# Nanobody replacements against a Chryseobacterium receiver domain protein

The target is a response regulator receiver domain-containing protein from Chryseobacterium.

Target sequence: MKCIIVNDDSEMRKTIGKLIGHSRGMKLLSVFNSTSEAALFLRDNCVDLVFFDIQMYDVKNLEFIQNISERTFVIYIPEFSPFVNTTKKPQLEQLSESTIAKRFKKGVDEARIFLKLIKKEKPDILDDYFVI

Starting nanobody, numbered sequentially rather than by an antibody scheme: QVQLVETGGGLVQAGGSLRLSCAASGSTLGIASMGWFRQAPGKEREFVATITWYLGSTYYADSVKGRFTISRDNGKNMVYLQMHSLKPEDTAIYYCAASRLFLGESPRVANYWGQGTQVTVSS

The predicted pose of the binder on its target:
Amino acid sequence: MKCIIVNDDSEMRKTIGKLIGHSRGMKLLSVFNSTSEAALFLRDNCVDLVFFDIQMYDVKNLEFIQNISERTFVIYIPEFSPFVNTTKKPQLEQLSESTIAKRFKKGVDEARIFLKLIKKEKPDILDDYFVI
Amino acid sequence: QVQLVETGGGLVQAGGSLRLSCAASGSTLGIASMGWFRQAPGKEREFVATITWYLGSTYYADSVKGRFTISRDNGKNMVYLQMHSLKPEDTAIYYCAASRLFLGESPRVANYWGQGTQVTVSS
């Protein structure tokens, strides 16, 4: 699985990068701190998986997600619990490394099934042969 | 793009049961999860339940745990919400929703919404 990280927190980018490095069959292509830079990369490169958190009520970030190819799986791993932050008193809980790892694993398990279904529908050998 | 259509809403007495259905049509490619939200008059839209599209992992709001069950039939592109032990406070418009993002346990964002179906629970 070819993946990128799009996240505006340097510690979160490092944590996700380590999790990717310890995961079978994953290749980290690049890391971005903005959706603008990530969008340019996605235009020119085939990406299977995006790990996403850029903080948010910004319309540009919603548009970024909407414009990602349907053949790319997108996993949201927030640093904080954003829904608690938007509906409750200003009490932020940073997610623990164990909670981040759990969300990462669940998302990757879903992504592996997604990618198998895409490959089953259009095998790489046939697609490569008929692209020309 | 996916289109979502809810059915199964209606009037039911407290303690009763109801099953909501959501039909997804168009392209479901890239959808990571589907679920249900509800909005009571004068209140903000709130999360009810979600199911992940590929593994079928389920998550529920605390207010509905043990009473509501979400399920799916990916062969028919259908998602269901089975509601039991209904209370007057469950009265709301129920929306089917689908998310482009895999959110795990925090399903507050959805990219696609149905028109909604009214559920009314009388005392």
């Amino acid at each position: 699985m070819k993946c990128i990280i799009v996240n505006d927190d340097s510690e979160m980018r490092k944590t996700i990068g380590k999790l990717i490095g310890h995961s079978r069959g994953m290749k980290l292509l690049s890391v971005f701190n903005s959706t603008s830079e990530a969008a340019l990369f996605l235009r020119d490169n085939c990406v299977d998986l995006v790990f996403f958190d850029i903080q948010m009520y910004d319309v540009k970030n919603l548009e970024f997600i909407q414009n990602i190819s349907e053949r790319t799986f997108v996993i949201y791993i927030p640093e904080f619990s954003p829904f608690v932050n938007t509906t409750k008193k200003p009490q932020l809980e940073q997610l623990s490394e164990s909670t981040i790892a759990k969300r990462f694993k669940k998302g990757v398990d879903e992504a592996r099934i997604f990618l198998k279904l895409i490959k089953k529908e259009k095998p790489d050998i046939l697609d490569d042969y008929f692209v020309i | 793009q996916v289109q979502l259509v809810e059915t199964g809403g209606g009037l039911v007495q407290a303690g009763g049961s109801l099953r909501l259905s959501c039909a997804a049509s168009g392209s479901t490619l890239g959808i990571a999860s589907m679920g249900w939200f509800r909005q009571a008059p004068g209140k903000e839209r709130e999360f009810v339940a979600t199911i992940t599209w590929y593994l079928g992992s389920t998550y529920y709001a605390d207010s509905v745990k043990g009473r509501f069950t979400i399920s799916r039939d990916n062969g028919k592109n259908m998602v269901y919400l089975q509601m039991h032990s209904l209370k007057p406070e469950d009265t709301a418009i129920y929306y089917c929703a689908a998310s482009r993002l895999f959110l795990g346990e925090s399903p507050r964002v959805a990219n696609y919404w149905g028109q909604g179906t009214q559920v009314t629970v009388s005392s």

All structures and binding effects described here are predicted by computation, not measured in a laboratory.

## Step 1

Is complex formation predicted to be favoured or disfavoured by the binder replacements G30→S, L101→F and R108→A?

Strongly disfavoured, so the starting design remains the current lead. In that design, G30 in CDR1 shares a backbone hydrogen bond with target E70. In CDR3, L101 nestles against target I65, V74 and Y76, and R108 against target F83. The variant cannot be placed reliably. Phenylalanine may overfill the leucine's site, though its effect is not isolated.

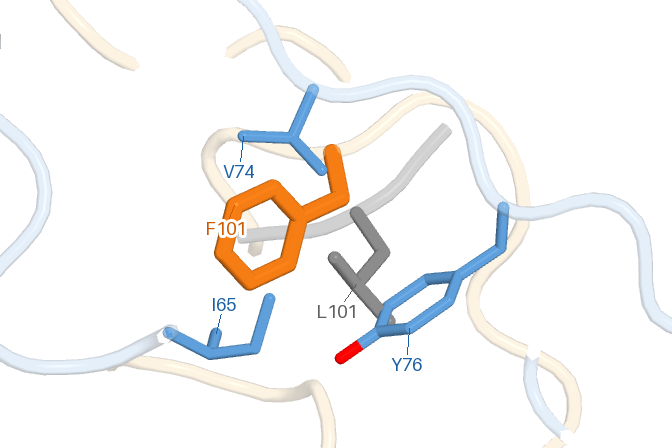
L101→F beside target I65, V74 and Y76, with the old side chain gray, the new one orange and target residues blue. Here and below, any dashes link polar atoms that lie close in one sampled model; the text follows the consensus of the predictions, so the two can differ.

## Step 2

Would Y54→V, G56→I and F102→I be expected to disrupt binding?

Yes, severely, and no dependable complex emerges. In the current lead, Y54 in CDR2 covers target F73, I113, F114 and L117, while G56 grazes target E110. Binder F102 lies between a target strand and helix, pairing its backbone with target V74 and Y76. Smaller, branched side chains probably cannot fill the space of these two rings.

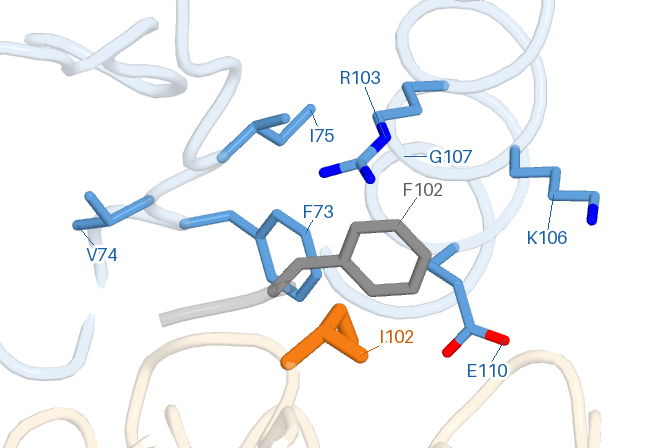
F102→I, overlaid on the earlier pose, near target F73, V74, I75, K106, G107 and E110.

## Step 3

What happens to predicted affinity when Y54→S and R108→F are introduced?

It falls. S54 hydrogen-bonds to the backbone of target E110 and still touches target I113, but no longer reaches target F73, F114 or L117. F108 gives up the contact with target F83 and finds no lasting partner. Either loss of packing could contribute.

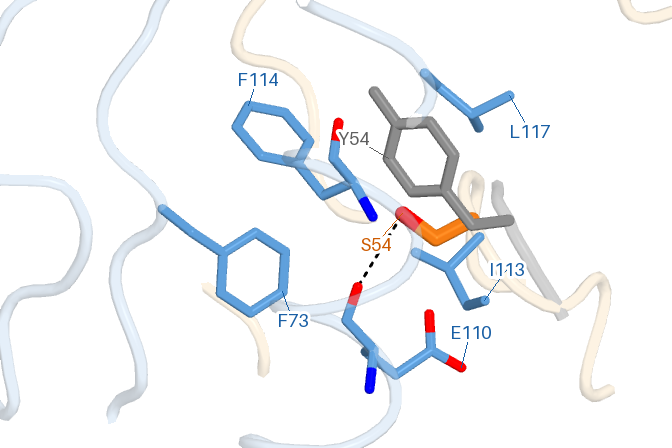
Y54→S with target F73, E110, I113, F114 and L117.

## Step 4

For the variant with L101→V and N111→F, in which direction does modelled binding move?

Upward: it improves, and both replacements enter the current lead. V101 keeps leucine's contacts with target I65, V74 and Y76. Further along CDR3, N111 only brushes target I65, whereas F111 rests on target L62, I65 and Q66. Covering this largely nonpolar helical patch plausibly outweighs the loss of two CDR1 hydrogen bonds to target E70 and the contact with target F83, although valine may also help.

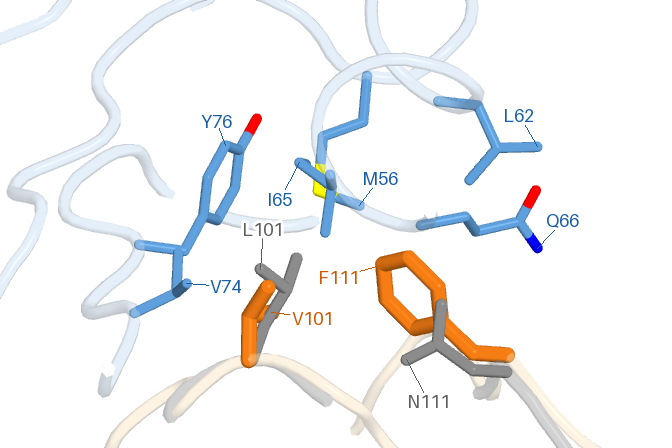
L101→V and N111→F with target L62, I65, Q66, V74 and Y76.

## Step 5

Judge the variant with L29→M, Y54→L and V101→L: does predicted binding drop?

Yes, it drops. In CDR1, M29 keeps target E70 but loses target F114 and I118. L54 retains only target I113 and F114, and its backbone no longer hydrogen-bonds to target E110. L101 touches the same residues as valine. The binder shifts, and the thinner packing at positions 29 and 54 is a likely cost.

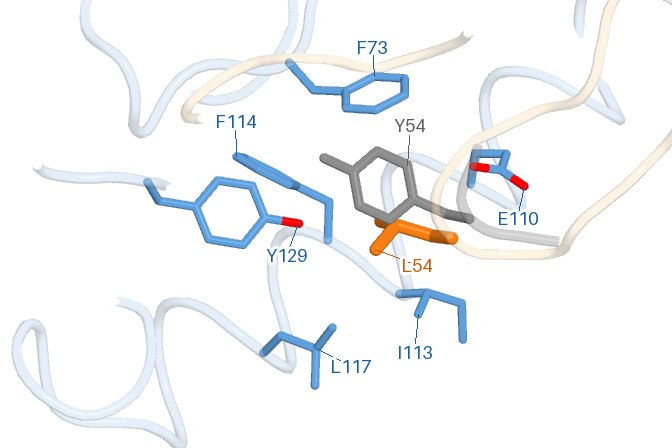
Y54→L amid target F73, E110, I113, F114, L117 and Y129.

## Step 6

Do Y54→L, L103→I and F111→Y favour or disfavour the modelled complex?

They disfavour it greatly. L54 again reaches only target I113 and F114. In CDR3, I103 stays against target Y76 but loses a backbone hydrogen bond to target R103. Y111 keeps target I65 while releasing target L62 and Q66, perhaps because its hydroxyl suits that patch poorly.

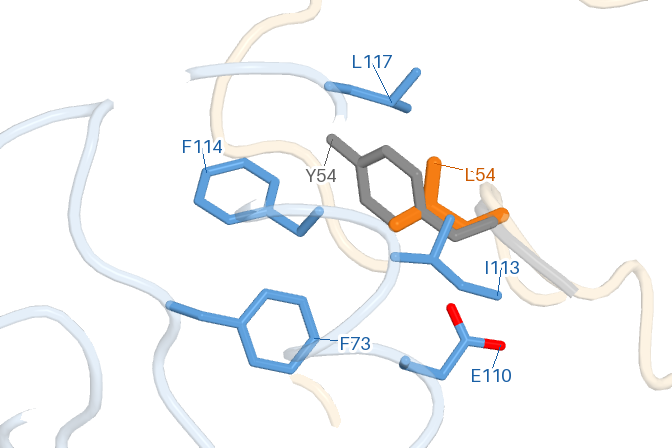
Y54→L beside target F73, E110, I113, F114 and L117.

## Step 7

Would G30→S, V101→I and F111→E disrupt predicted binding?

Yes, it weakens. S30 makes fuller contact with target E70 than glycine does, and I101 preserves valine's partners. E111, however, loses the ring's hold on target L62, I65 and Q66. Putting a charge at this mostly hydrophobic site is the likeliest cause.

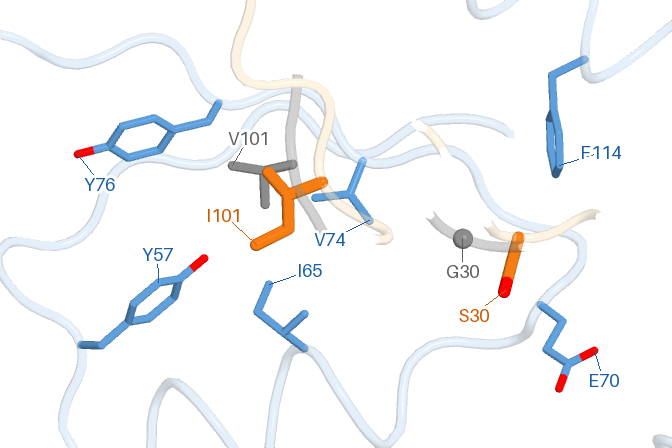
V101→I and G30→S with target I65, E70, V74 and Y76.

## Step 8

What happens to computed affinity with W53→P, S57→D and L103→S?

It rises, and all three join the current lead. In CDR2, P53 sits against target E110, which tryptophan scarcely reaches. D57 forms a salt bridge with target K106 where serine has no steady partner, though it also approaches the like-charged target E110. S103 keeps contact with target Y76, and binder V109 joins it there, while binder Y54 loses target F73. The gain may reflect the new packing, the charge pair or both.

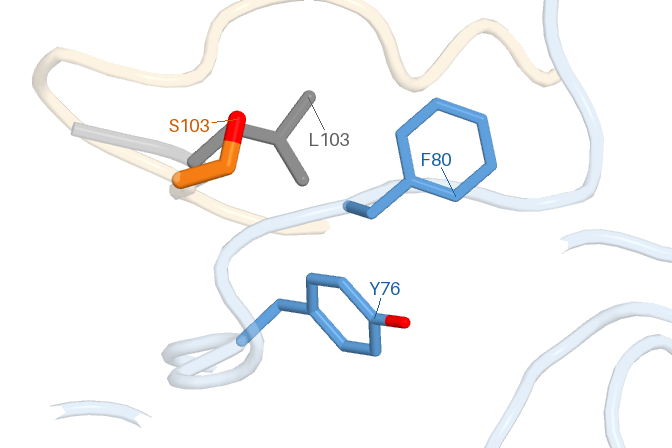
L103→S near target Y76 and F80.

## Step 9

Which way does predicted binding move with Y59→R and S103→P?

Downward: it deteriorates. In CDR2, Y59 lightly touches target K106, whereas R59 brings a positive charge near target R103, probably causing repulsion. P103 only skims target Y76, and its rigid ring may reshape CDR3. The binder shifts and loses some packing against target F114 and I65.

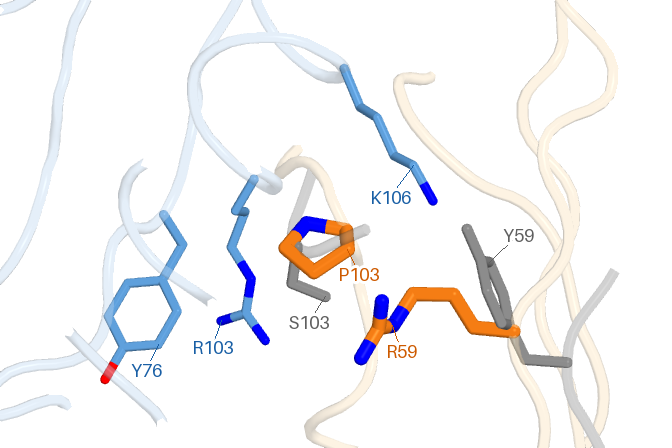
S103→P and Y59→R with target Y76, R103 and K106.

## Step 10

Consider A32→Y, L55→Y and F111→Y: does modelled binding drop?

Yes, sharply, leaving no trustworthy pose. In the current lead, A32 meets target F73, L55 lies along target D109, E110 and I113, and F111 covers target M56, L62, I65 and Q66. Each tyrosine adds bulk at an occupied site, so crowding is plausible.

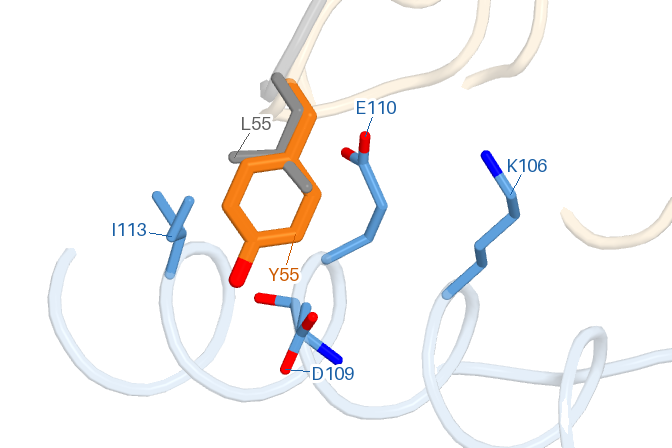
L55→Y, overlaid on the earlier pose, beside target K106, D109, E110 and I113.

## Step 11

Is complex formation expected to be favoured or disfavoured by S27→G, T52→S and R108→F?

Favoured, and this variant becomes the current lead. Binder position 27 stays at the fringe of target E70, and S52 keeps threonine's hydrogen bond to target E110. R108 grazes target S81, while F108 has no stable contact. Binder P107 newly meets target P82, but the contacts otherwise leave the gain unexplained.

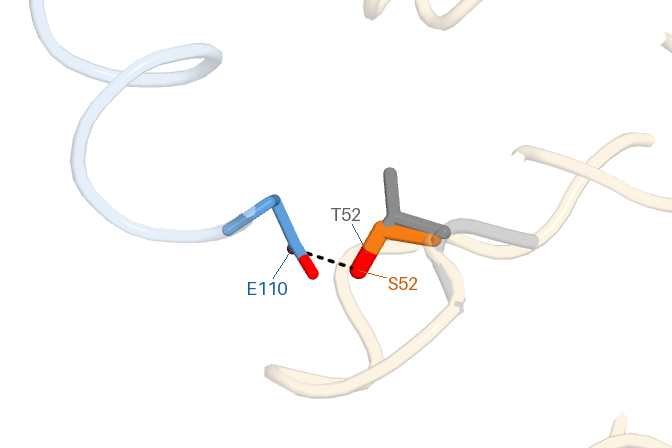
T52→S beside target E110.

## Step 12

Would S52→R, V101→W and F111→N be predicted to disrupt binding?

Yes, badly, and the binder finds no convincing placement. The variant removes the serine that bonds to target E110 and the ring that covers target M56, L62, I65 and Q66. Tryptophan is also probably too large for valine's site beside target V74 and Y76.

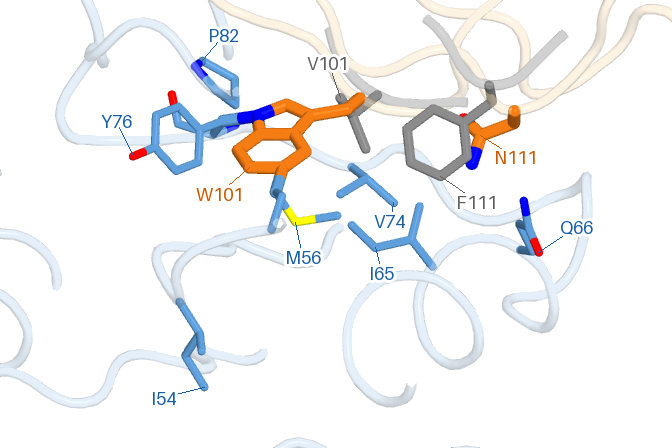
V101→W and F111→N with target M56, I65, Q66, V74 and Y76.

## Step 13

What happens to predicted affinity when G30→D and S52→L are introduced?

It falls steeply. Leucine has no hydroxyl to continue serine's hydrogen bond with target E110, and D30 may be repelled by target E70, which glycine just reaches. Neither new residue holds a contact, the pose moves, and binder L29 leaves target F114.

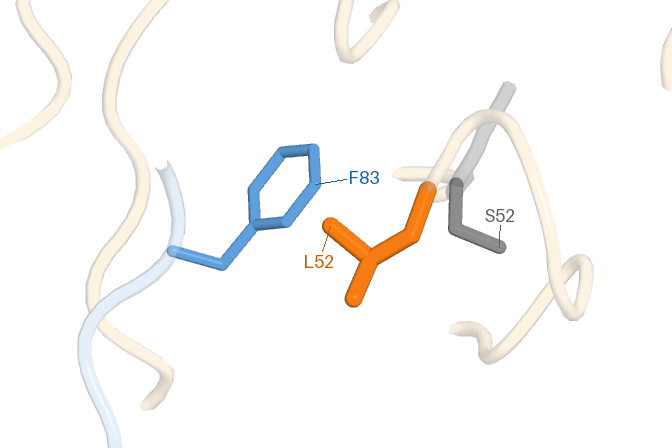
S52→L near target F83, with the old binder overlaid on the new pose.

## Step 14

In which direction do Y54→R, V101→H and F102→L send computed binding?

Far downward, with no reliable complex to inspect. Arginine puts a charge where Y54 covers target I113, F114 and L117. Histidine brings polarity to valine's site at target I65 and V74, and leucine replaces the ring beside target F73. Any of these could undermine the hydrophobic centre of the interface.

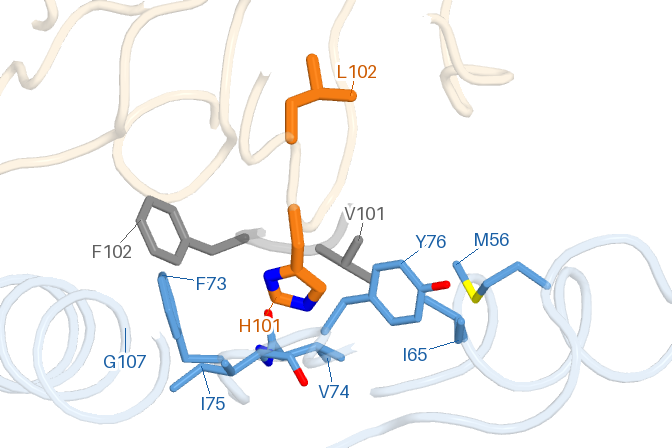
V101→H and F102→L, overlaid on the earlier pose, with target I65, F73, V74 and Y76.

## Step 15

Judge the variant with Y59→E, V101→F and F102→E: does expected binding drop?

Yes, by a wide margin. E59 loses tyrosine's hydrogen bond to target K106, and F101 makes only glancing contacts in place of valine's packing. E102 loses both the ring's contacts and the backbone pairing with target V74 and Y76. The binder shifts, suggesting that CDR3 cannot seat this combination of bulk and charge.

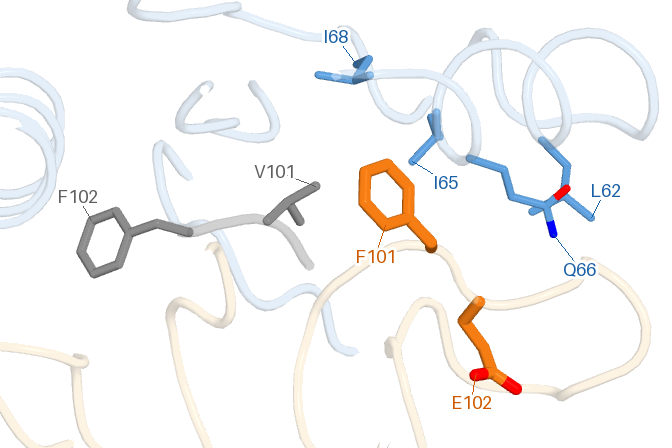
F102→E and V101→F near target L62, I65, Q66 and I68, with the old binder overlaid on the new pose.

## Step 16

Do Y54→P, Y59→S and E105→Q favour or disfavour predicted complex formation?

They strongly disfavour it, and the pose becomes uncertain. Proline lacks both the aromatic surface of Y54 and the backbone NH that presumably bonds to target E110. S59 may be too short to reach target K106 as tyrosine does. Binder E105 hardly contacts that lysine, so its replacement probably matters less.

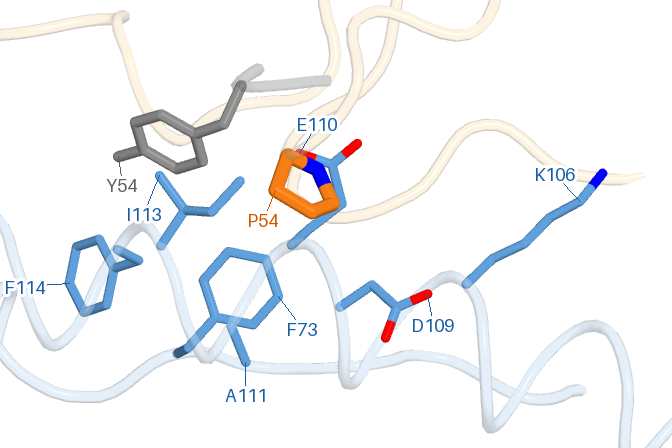
Y54→P, overlaid on the earlier pose, near target F73, E110, I113 and F114.

## Step 17

Would G27→S, S52→R and F111→E disrupt modelled binding?

Yes, heavily. Binder position 27 remains marginal. R52 exchanges serine's hydrogen bond for a salt bridge with target E110 and also bonds to the backbone of target K106. However, E111 merely skirts the patch that phenylalanine covers, and binder S103 loses target Y76. The new polar contacts apparently cannot repay the lost packing, and arginine's bulk may carry its own cost.

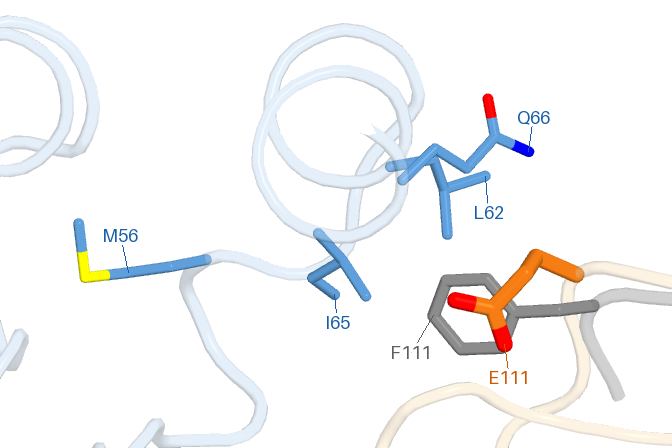
F111→E with target M56, L62, I65 and Q66.

## The resulting design

The best design overall comes from step 11 and is predicted to bind far better than the start, with a confidently modelled interface. It carries S27→G, T52→S, W53→P, S57→D, L101→V, L103→S, R108→F and N111→F.

Final sequence: QVQLVETGGGLVQAGGSLRLSCAASGGTLGIASMGWFRQAPGKEREFVATISPYLGDTYYADSVKGRFTISRDNGKNMVYLQMHSLKPEDTAIYYCAASRVFSGESPFVAFYWGQGTQVTVSS

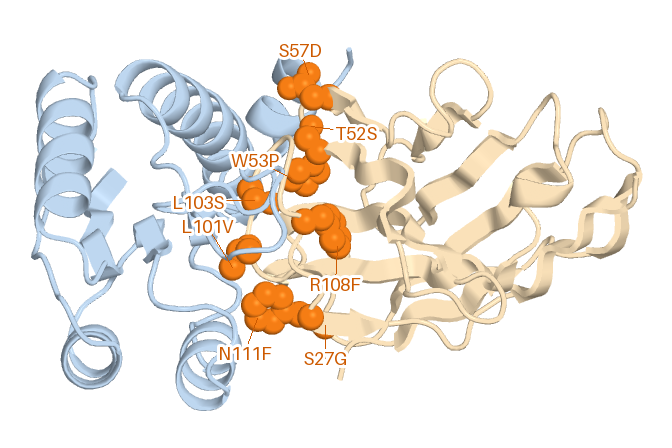
The whole final complex, with the target pale blue, the binder pale orange and side chains that differ from the start as orange spheres.

## What this target wants from a binder

Every step combines replacements, so preferences at single positions are inferences.

The predictions favour three aromatic anchors on the binder. Y54 covers target I113, F114 and L117. F102 sits against target F73, K106, G107 and E110 while its backbone pairs with target V74 and Y76. F111 covers target M56, L62, I65 and Q66. Every variant that replaces one of these fares worse, even when F111 becomes tyrosine.

Around them, the predictions favour a compact aliphatic residue such as valine at binder position 101, and a small hydroxyl side chain at 52 to bond with target E110. The backbones of binder Y54 and L55 engage that same glutamate. Binder R100 bonds to the backbone of target I68, S69 and T72, and binder Y59 to target K106. The case for binder D57 is less certain, since its salt bridge is absent from the final model.

The predictions argue against aromatic rings at binder position 101, large side chains at 52, and charges at 54, 59, 102 or 111. Above all, they favour keeping the target's hydrophobic patches covered without crowding them.